Designing a nanobody against a DUF302 protein

The target was a DUF302 domain-containing protein from Enterobacterales.

Target sequence: MIKYESQYNYAQTRENLVNAVKEHQLVLFGEFDHAKAAENVNLRMPPTTVLVFGNPSVGTPLMLNQPDLALDLPFHVLIREQSGEKVIVAYKPASSLLQGGLDEASVQKLEKLEKLVRKVIDE

Starting nanobody, numbered sequentially along the chain: EVQLVESGGGLVQAGGSLRLSCAASGFKFRKMVRDWYRQAPGKQRVVVASIYWKGRTFYSNSVKGRFTISRDNAKNTVYLQMNSLKPEDTAVYYCAARSILIDDPGPAYWGQGTQVTVSS

Computed backbone of the complex, before any changes:
Amino acid sequence: MIKYESQYNYAQTRENLVNAVKEHQLVLFGEFDHAKAAENVNLRMPPTTVLVFGNPSVGTPLMLNQPDLALDLPFHVLIREQSGEKVIVAYKPASSLLQGGLDEASVQKLEKLEKLVRKVIDE
Amino acid sequence: EVQLVESGGGLVQAGGSLRLSCAASGFKFRKMVRDWYRQAPGKQRVVVASIYWKGRTFYSNSVKGRFTISRDNAKNTVYLQMNSLKPEDTAVYYCAARSILIDDPGPAYWGQGTQVTVSS
Repeated sequence: MIKYESQYNYAQTRENLVNAVKEHQLVLFGEFDHAKAAENVNLRMPPTTVLVFGNPSVGTPLMLNQPDLALDLPFHVLIREQSGEKVIVAYKPASSLLQGGLDEASVQKLEKLEKLVRKVIDE
Repeated sequence: EVQLVESGGGLVQAGGSLRLSCAASGFKFRKMVRDWYRQAPGKQRVVVASIYWKGRTFYSNSVKGRFTISRDNAKNTVYLQMNSLKPEDTAVYYCAARSILIDDPGPAYWGQGTQVTVSS
């Protein structure tokens, strides 16, 4: 798992990533707000969400060739607040799929989403 | 070659103030997190303050409210203003630079350290 500190607070980090997904005409498949889910059952946890996004034009041919890849796609990025309001952005690298037989060219296509995340938190 | 050089350490009475400086040279990484660490005798080196390149700061609980980190990008220098100093602040203070990547073993670049001694 790859983890970065964000130079923005939690809300701004999330907003910046969601906006980047829209600006690059990617599909936001879902957002899983774990802290909101916890609140709905009267539990508390630090701000924590997972954004799930990608490009079906890239992902669909990959899954047609390797159907079980559907478990690992689309790209997931974790945004969470740690103690002292430090904000963590984390994801599983697409290079981990090489061990499952995905070729380097396909991994490089998936890595473009990782570069987008990096650009957003670096800006 | 990247060098980080601390200055401003010394002996001060409890309740006093010091300002530490960390000048960077050979530095091409404006997007580096700049930290101050300290190491008290017989203890592990621990972070006390960090500053991100857009100015967001982070402090350990032991120094929050008393220490202020700042940066001057034109001079490639970071500062640690230490107020209301206590004897337990006695340590060697190191500046460091790292990426936002959370990885062991920690910062890629370190200064040589400056001694701060707080007498009661």

Every structure described here, and every gain, loss or lack of change in binding, was estimated by computation rather than measured.

The first variant, p.Lys31Tyr + p.Phe58Gln + p.Leu101Ile, was predicted to bind worse than the starting design, which remained the template, meaning the best design so far. In that design, Lys31 in CDR1 lay against target Asp122, Phe58 in CDR2 against target Gly84 and Lys86, and Leu101 in CDR3 against target Tyr4. The variant could not be placed reliably on the target, so its new contacts were unknown.

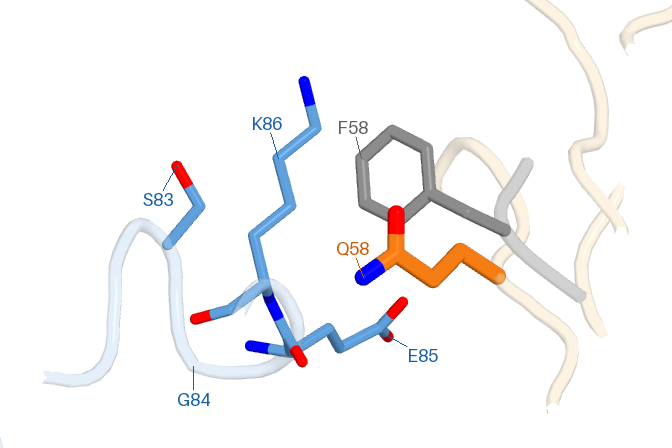
The p.Phe58Gln change near target Gly84, Glu85 and Lys86, with the old side chain gray, the new one orange and target residues blue. Only one of the repeated predictions is pictured each time, with dashes for its possible hydrogen bonds; only those that persist from model to model count as bonds in the text.

For p.Lys54Arg + p.Ile100Leu + p.Leu101Pro, the predicted effect was negative. Lys54 in CDR2 had hydrogen-bonded to target Gln7 and Glu123, while Ile100 in CDR3 had paired backbone to backbone with target Glu5. No dependable complex emerged. Proline restricts the backbone and may have distorted the pairing beside it, although that change was not tested alone.

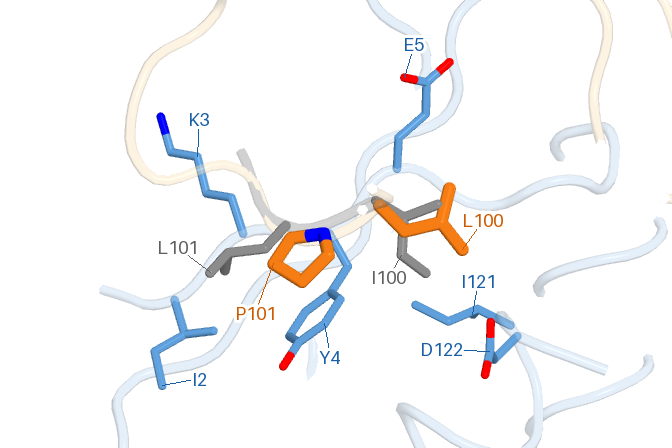
The p.Ile100Leu and p.Leu101Pro changes beside target Tyr4, Glu5 and Ile121.

The variant p.Lys31Arg + p.Arg56Val was predicted to bind worse. Arg56 in CDR2 had rested on target Tyr8 and Asn9 and hydrogen-bonded to the backbone of target Glu85. Position 31 kept its charge, whereas valine's side chain could not supply that bond. This suggested a cause, but the binding arrangement was too uncertain to confirm it.

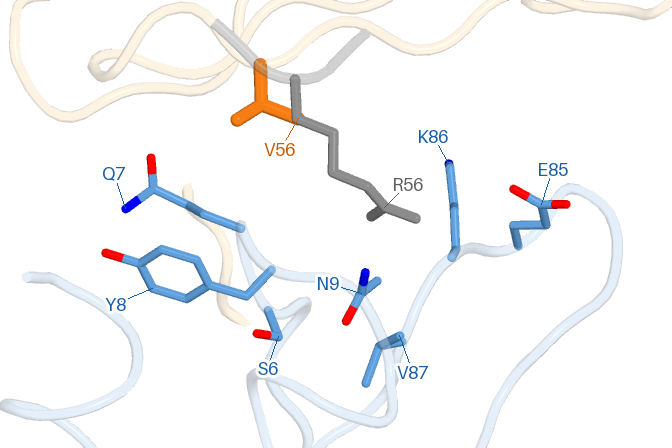
The p.Arg56Val change near target Tyr8, Asn9 and Glu85.

Combining p.Tyr52Asn + p.Arg56Phe had a negative predicted effect. Tyr52 in CDR2 had hydrogen-bonded to target Glu5 and also touched Gln7. Asparagine is much shorter than tyrosine, and phenylalanine lacks arginine's hydrogen-bond donors, so either change could have removed a polar link. The model offered no trustworthy view of the new contacts.

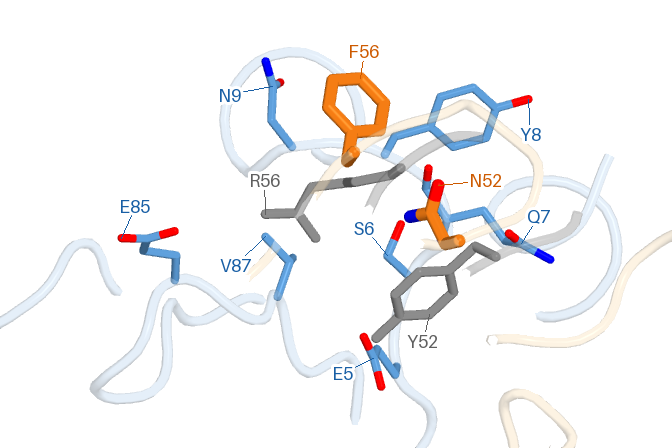
The p.Tyr52Asn and p.Arg56Phe changes with target Glu5, Gln7, Tyr8 and Glu85.

With p.Tyr52Phe + p.Arg98Lys + p.Leu101His, the nanobody was predicted to bind worse. Phenylalanine lacked the hydroxyl that Tyr52 had offered to target Glu5, and lysine shortened the reach of CDR3 position 98, where arginine had formed a salt bridge with the same glutamate. These conservative changes may have disturbed recognition of Glu5, but no reliable placement was found.

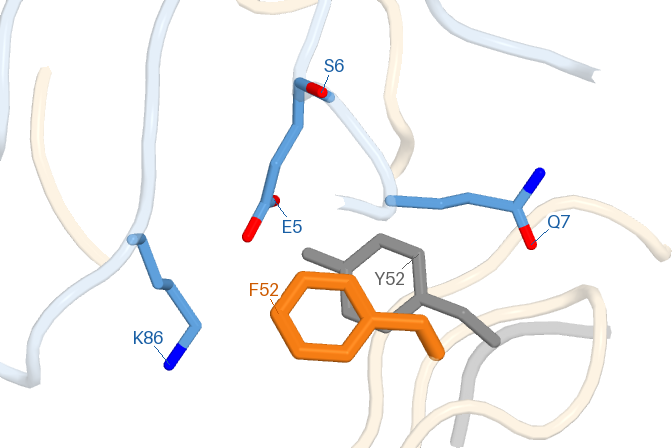
The p.Tyr52Phe change beside target Glu5 and Gln7.

The predicted effect of p.Trp53Arg + p.Arg98Tyr was negative. Trp53 in CDR2 had lain against target Gln7 and Asp122 and hydrogen-bonded to both. Arginine replaced its broad ring with a flexible, charged chain, while tyrosine at 98 removed the charge that had paired with target Glu5. Either might have mattered, and the variant's position on the target stayed unresolved.

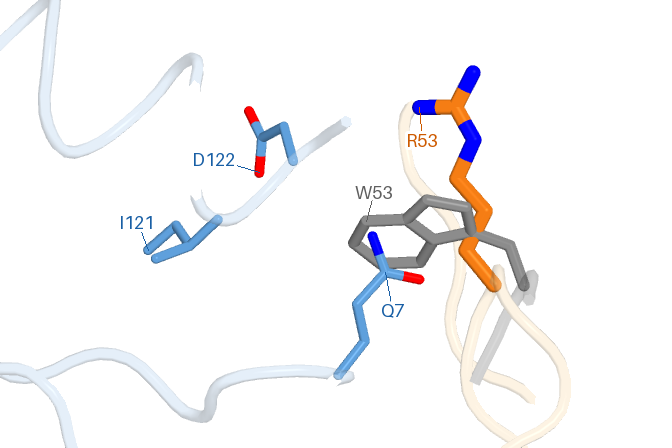
The p.Trp53Arg change, overlaid on the template's pose, near target Gln7, Ile121 and Asp122.

Next, p.Arg56Leu + p.Phe58Ile + p.Ile100Arg was predicted to bind worse. Binder Ile100 had sat among target Tyr4, Glu5 and Ile121, a partly hydrophobic site that may have been a poor home for arginine. The CDR2 changes also removed the group bonding to target Glu85 and the ring against target Lys86. Without a credible complex, the new contacts could not be assessed.

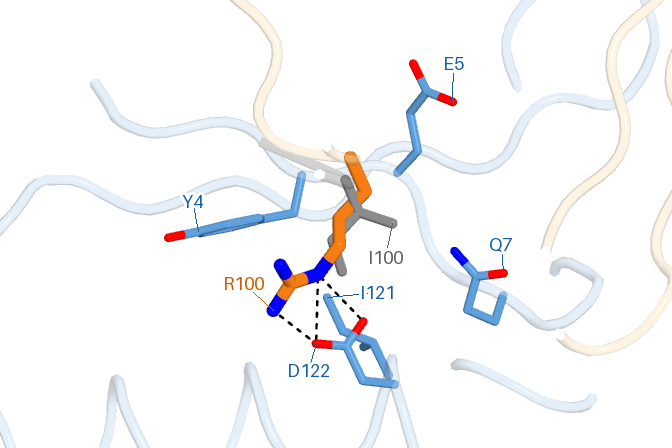
The p.Ile100Arg change among target Tyr4, Glu5 and Ile121.

The pair p.Met32Tyr + p.Arg56Gly was predicted to bind about as well as the template, which was retained. Neither residue at CDR1 position 32 touched the target consistently. Gly56 only grazed target Gln7, giving up arginine's contacts, and hydrogen bonds from binder Trp53 to target Gln7 and from binder Lys54 to target Glu123 disappeared. The contacts did not explain this neutral result, but Arg56 appeared dispensable in this background.

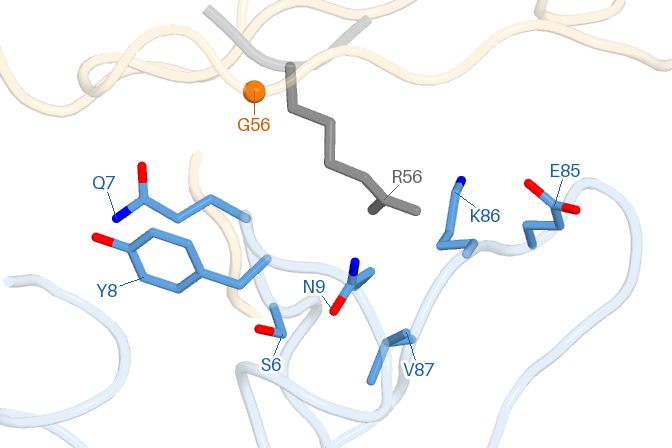
The p.Arg56Gly change near target Gln7, Tyr8, Asn9 and Glu85.

For p.Val33Ile + p.Lys54Val, the predicted effect was positive, and this variant became the template. In CDR1, the longer Ile33 reached target Glu5, where valine had made no lasting contact. Val54 lay against target Gln7 and Tyr8 in place of lysine's hydrogen bonds. Nearby, binder Lys31 gained a salt bridge with target Glu123, Trp53 lost its earlier hydrogen bonds, and both bonded to target Gln7 through their backbones. Closer packing may have helped, though neither change could be credited separately.

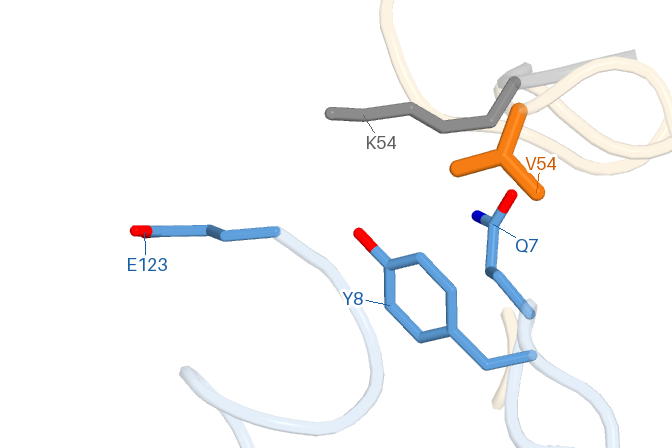
The p.Lys54Val change with target Gln7, Tyr8 and Glu123.

On that template, p.Phe58Leu + p.Ile100Leu was predicted to bind better, and both changes were carried forward. Leu58 touched target Glu85 and Lys86, where phenylalanine had by then touched only Glu85. Leu100 kept the backbone bond to target Glu5 and the packing against Gln7 and Ile121, but let go of Tyr4 and Asp122. Binder Lys31 also lost its recently gained bonds, so the contacts gave no clear reason for the gain.

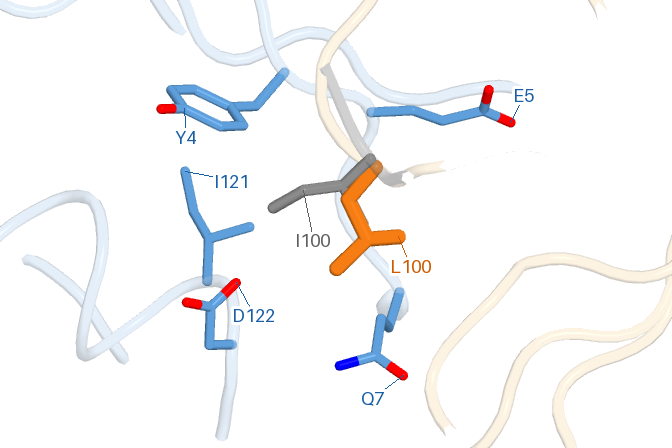
The p.Ile100Leu change among target Tyr4, Glu5, Gln7 and Ile121.

The variant p.Tyr52Asn + p.Arg56Met was predicted to bind far worse. In the template, Tyr52 hydrogen-bonded to target Glu5, and Arg56 to the backbones of target Tyr8 and Glu85. The variant had no convincing bound arrangement. Asparagine was plausibly too short to replace tyrosine, and methionine, though long, lacked arginine's polar tip.

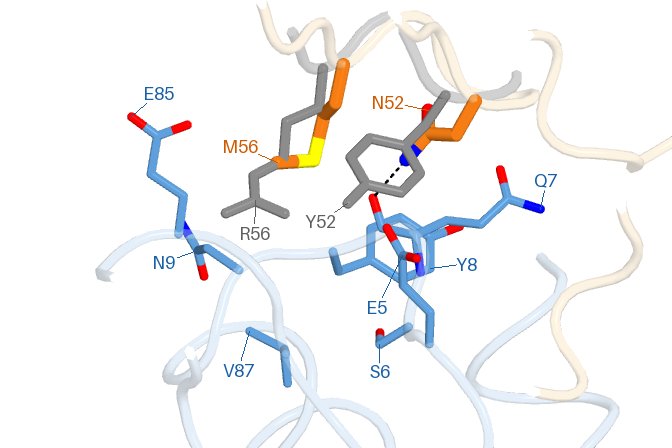
The p.Tyr52Asn and p.Arg56Met changes near target Glu5, Tyr8 and Glu85.

Introducing p.Trp53Pro + p.Leu101Arg + p.Pro107Thr had a positive predicted effect and gave the next template. Pro53 settled against target Gln7, which tryptophan had by then only brushed. Arg101 kept leucine's contact with target Tyr4 and extended to Ile2, while CDR3 position 107 made no steady contact before or after. Binder Asp103 gained contact with target Ile2 and a hydrogen bond to the Lys3 backbone, although binder Ile102 left target Glu5. Fuller coverage of the start of this target strand was a possible explanation.

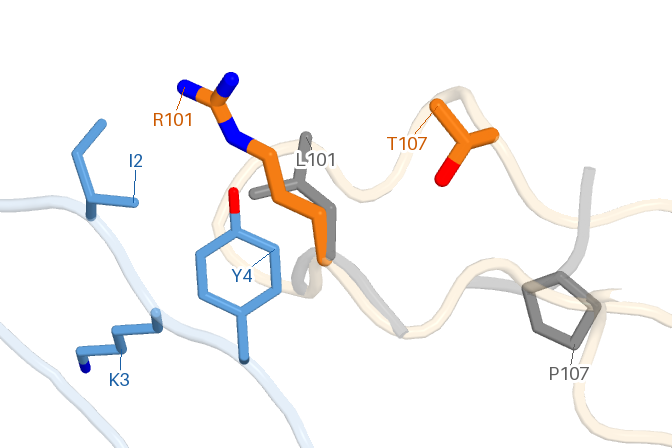
The p.Leu101Arg and p.Pro107Thr changes, shown with target Ile2, Lys3 and Tyr4.

The predicted effect of p.Tyr52Glu + p.Ile102His was strongly negative. Ile102 in CDR3 had paired its backbone with that of target Lys3 and leaned on Lys3 and Tyr4. Histidine may have suited this strand pairing less well, and glutamate at 52 may have been repelled by target Glu5, tyrosine's former partner. Both ideas remained inferences, since the complex could not be modelled reliably.

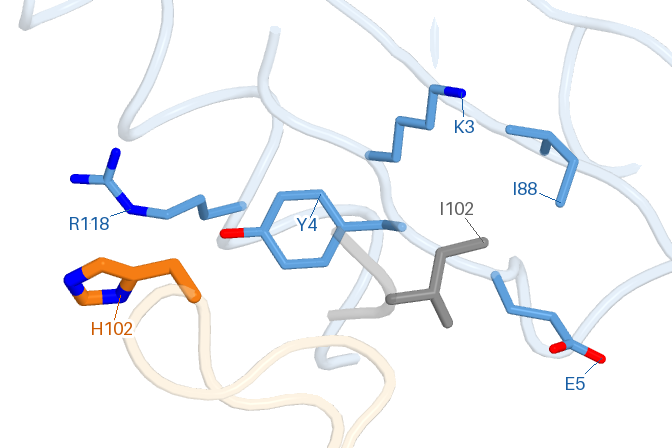
The p.Ile102His change, overlaid on the template's pose, beside target Lys3, Tyr4 and Glu5.

With p.Leu58Ile + p.Asp103Met, predicted binding was essentially unchanged, and the template stood. Ile58 retained contact with target Lys86 but not Glu85, and Met103 in CDR3 lost aspartate's contacts with target Ile2 and Lys3. Meanwhile, binder Lys64 formed a salt bridge with target Glu85, and binder Ile102 returned to target Glu5. The gains and losses may have cancelled.

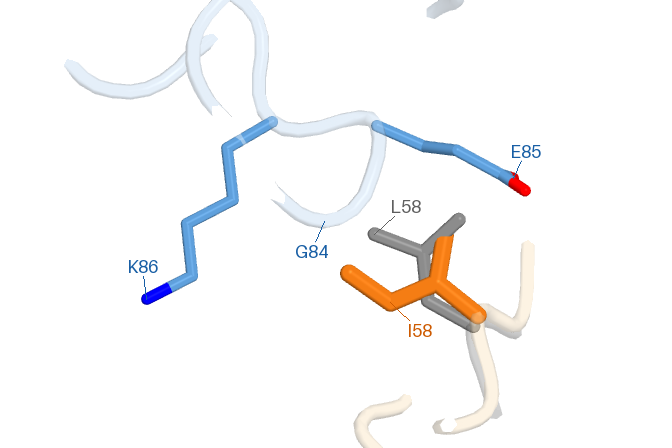
The p.Leu58Ile change beside target Gly84, Glu85 and Lys86.

The CDR3 variant p.Ser99Pro + p.Asp104Ile was predicted to bind better and became the template. Neither position engaged the target steadily, before or after, so direct contacts did not account for the result. Proline might have stiffened the loop in a useful shape, or removing aspartate's charge might have helped near an acidic target surface.

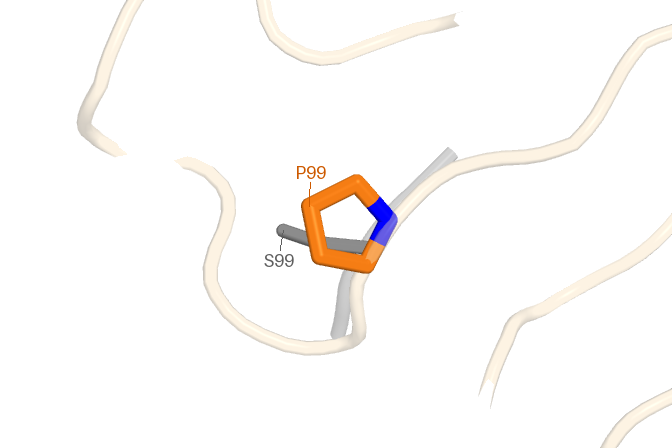
The p.Ser99Pro change, with no target residue close enough to be drawn.

For p.Val54Leu + p.Arg56Ile, the predicted effect was strongly negative. Leu54 reproduced valine's contacts with target Gln7 and Tyr8. Ile56 also lay against those residues, but lost arginine's contact with target Asn9 and its hydrogen bonds to the Tyr8 and Glu85 backbones. That loss seemed the likelier cause, although the earlier neutral variant containing Gly56 suggested that arginine's value depended on the surrounding sequence.

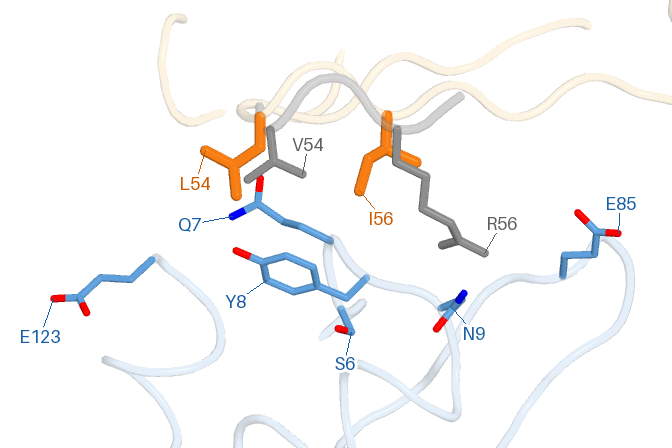
The p.Val54Leu and p.Arg56Ile changes near target Gln7, Tyr8, Asn9 and Glu85.

The combination p.Val54Lys + p.Leu100Met + p.Ala108Arg was predicted to bind worse. Lys54 traded valine's contact with target Tyr8 for one with Glu123, and binder Arg56 lost its bond to the Tyr8 backbone. Met100 stayed paired with target Glu5 but touched Ser6 instead of Ile121. Position 108 in CDR3 had no lasting contact in either form. Reduced packing against target Tyr8 and Ile121 may have been responsible.

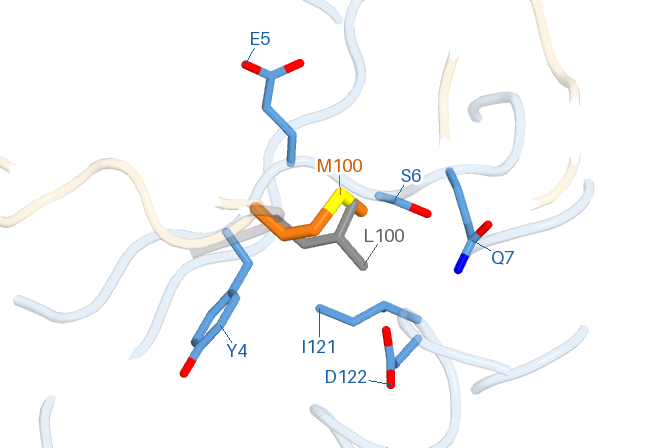
The p.Leu100Met change among target Glu5, Ser6, Gln7 and Ile121.

With p.Val54His + p.Arg56Gln + p.Leu100Gln, the nanobody was predicted to bind far worse. His54 preserved valine's contacts, whereas Gln56 merely rested on target Tyr8, without arginine's hydrogen bonds. Gln100 added hydrogen bonds to target Gln7 and the backbones of Glu5 and Ile121, but gave up leucine's packing on Ile121. Polar groups must shed water to bond at an interface, which may explain why the new bonds did not offset the losses.

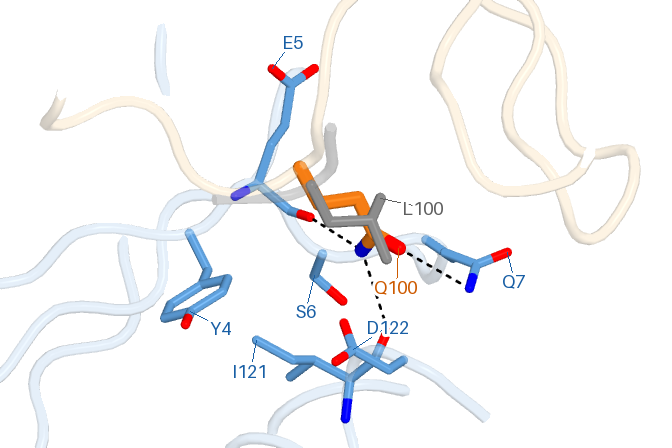
The p.Leu100Gln change with target Glu5, Gln7 and Ile121.

The best design overall carried p.Val33Ile + p.Trp53Pro + p.Lys54Val + p.Phe58Leu + p.Ser99Pro + p.Ile100Leu + p.Leu101Arg + p.Asp104Ile + p.Pro107Thr. It was predicted to bind far better than the starting nanobody, and its interface was modelled with confidence.

Final sequence: EVQLVESGGGLVQAGGSLRLSCAASGFKFRKMIRDWYRQAPGKQRVVVASIYPVGRTLYSNSVKGRFTISRDNAKNTVYLQMNSLKPEDTAVYYCAARPLRIDIPGTAYWGQGTQVTVSS

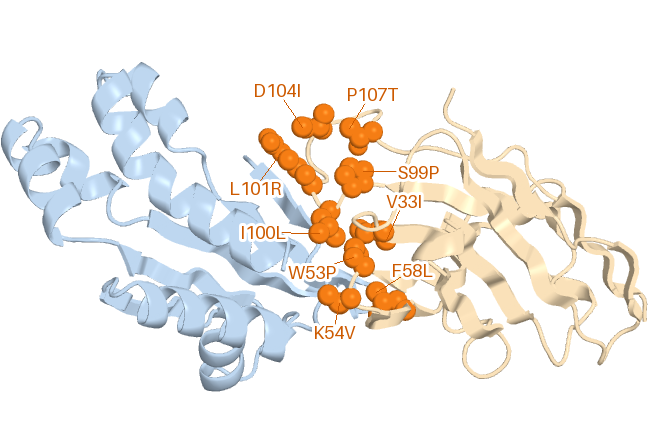
The whole final complex, with the target pale blue, the binder pale orange and side chains that differ from the start as orange spheres.

The predictions favored a binder that ran CDR3 along the target's first strand, with the backbones of Leu100 and Ile102 paired to target Glu5 and Lys3. Branched hydrophobic side chains appeared to suit those positions, while the long binder Arg101 covered target Ile2 and Tyr4. Target Glu5 was also met by a hydrogen-bonding aromatic residue at binder position 52, a positive arginine at 98 and an aliphatic residue at 33. In CDR2, the favored design placed compact nonpolar residues at 53 and 54 against the target's Gln7 and Tyr8 loop, an arginine at 56 bonding to the target backbone, and an aliphatic residue at 58 beside target Lys86.

The predictions generally disfavored variants that replaced binder Tyr52 or Arg98, put a polar or charged residue at 100, introduced proline at 101 or histidine at 102, or exchanged Arg56 for a hydrophobic residue or glutamine. Because every variant combined changes, these preferences were inferred from patterns and were not established for any single position.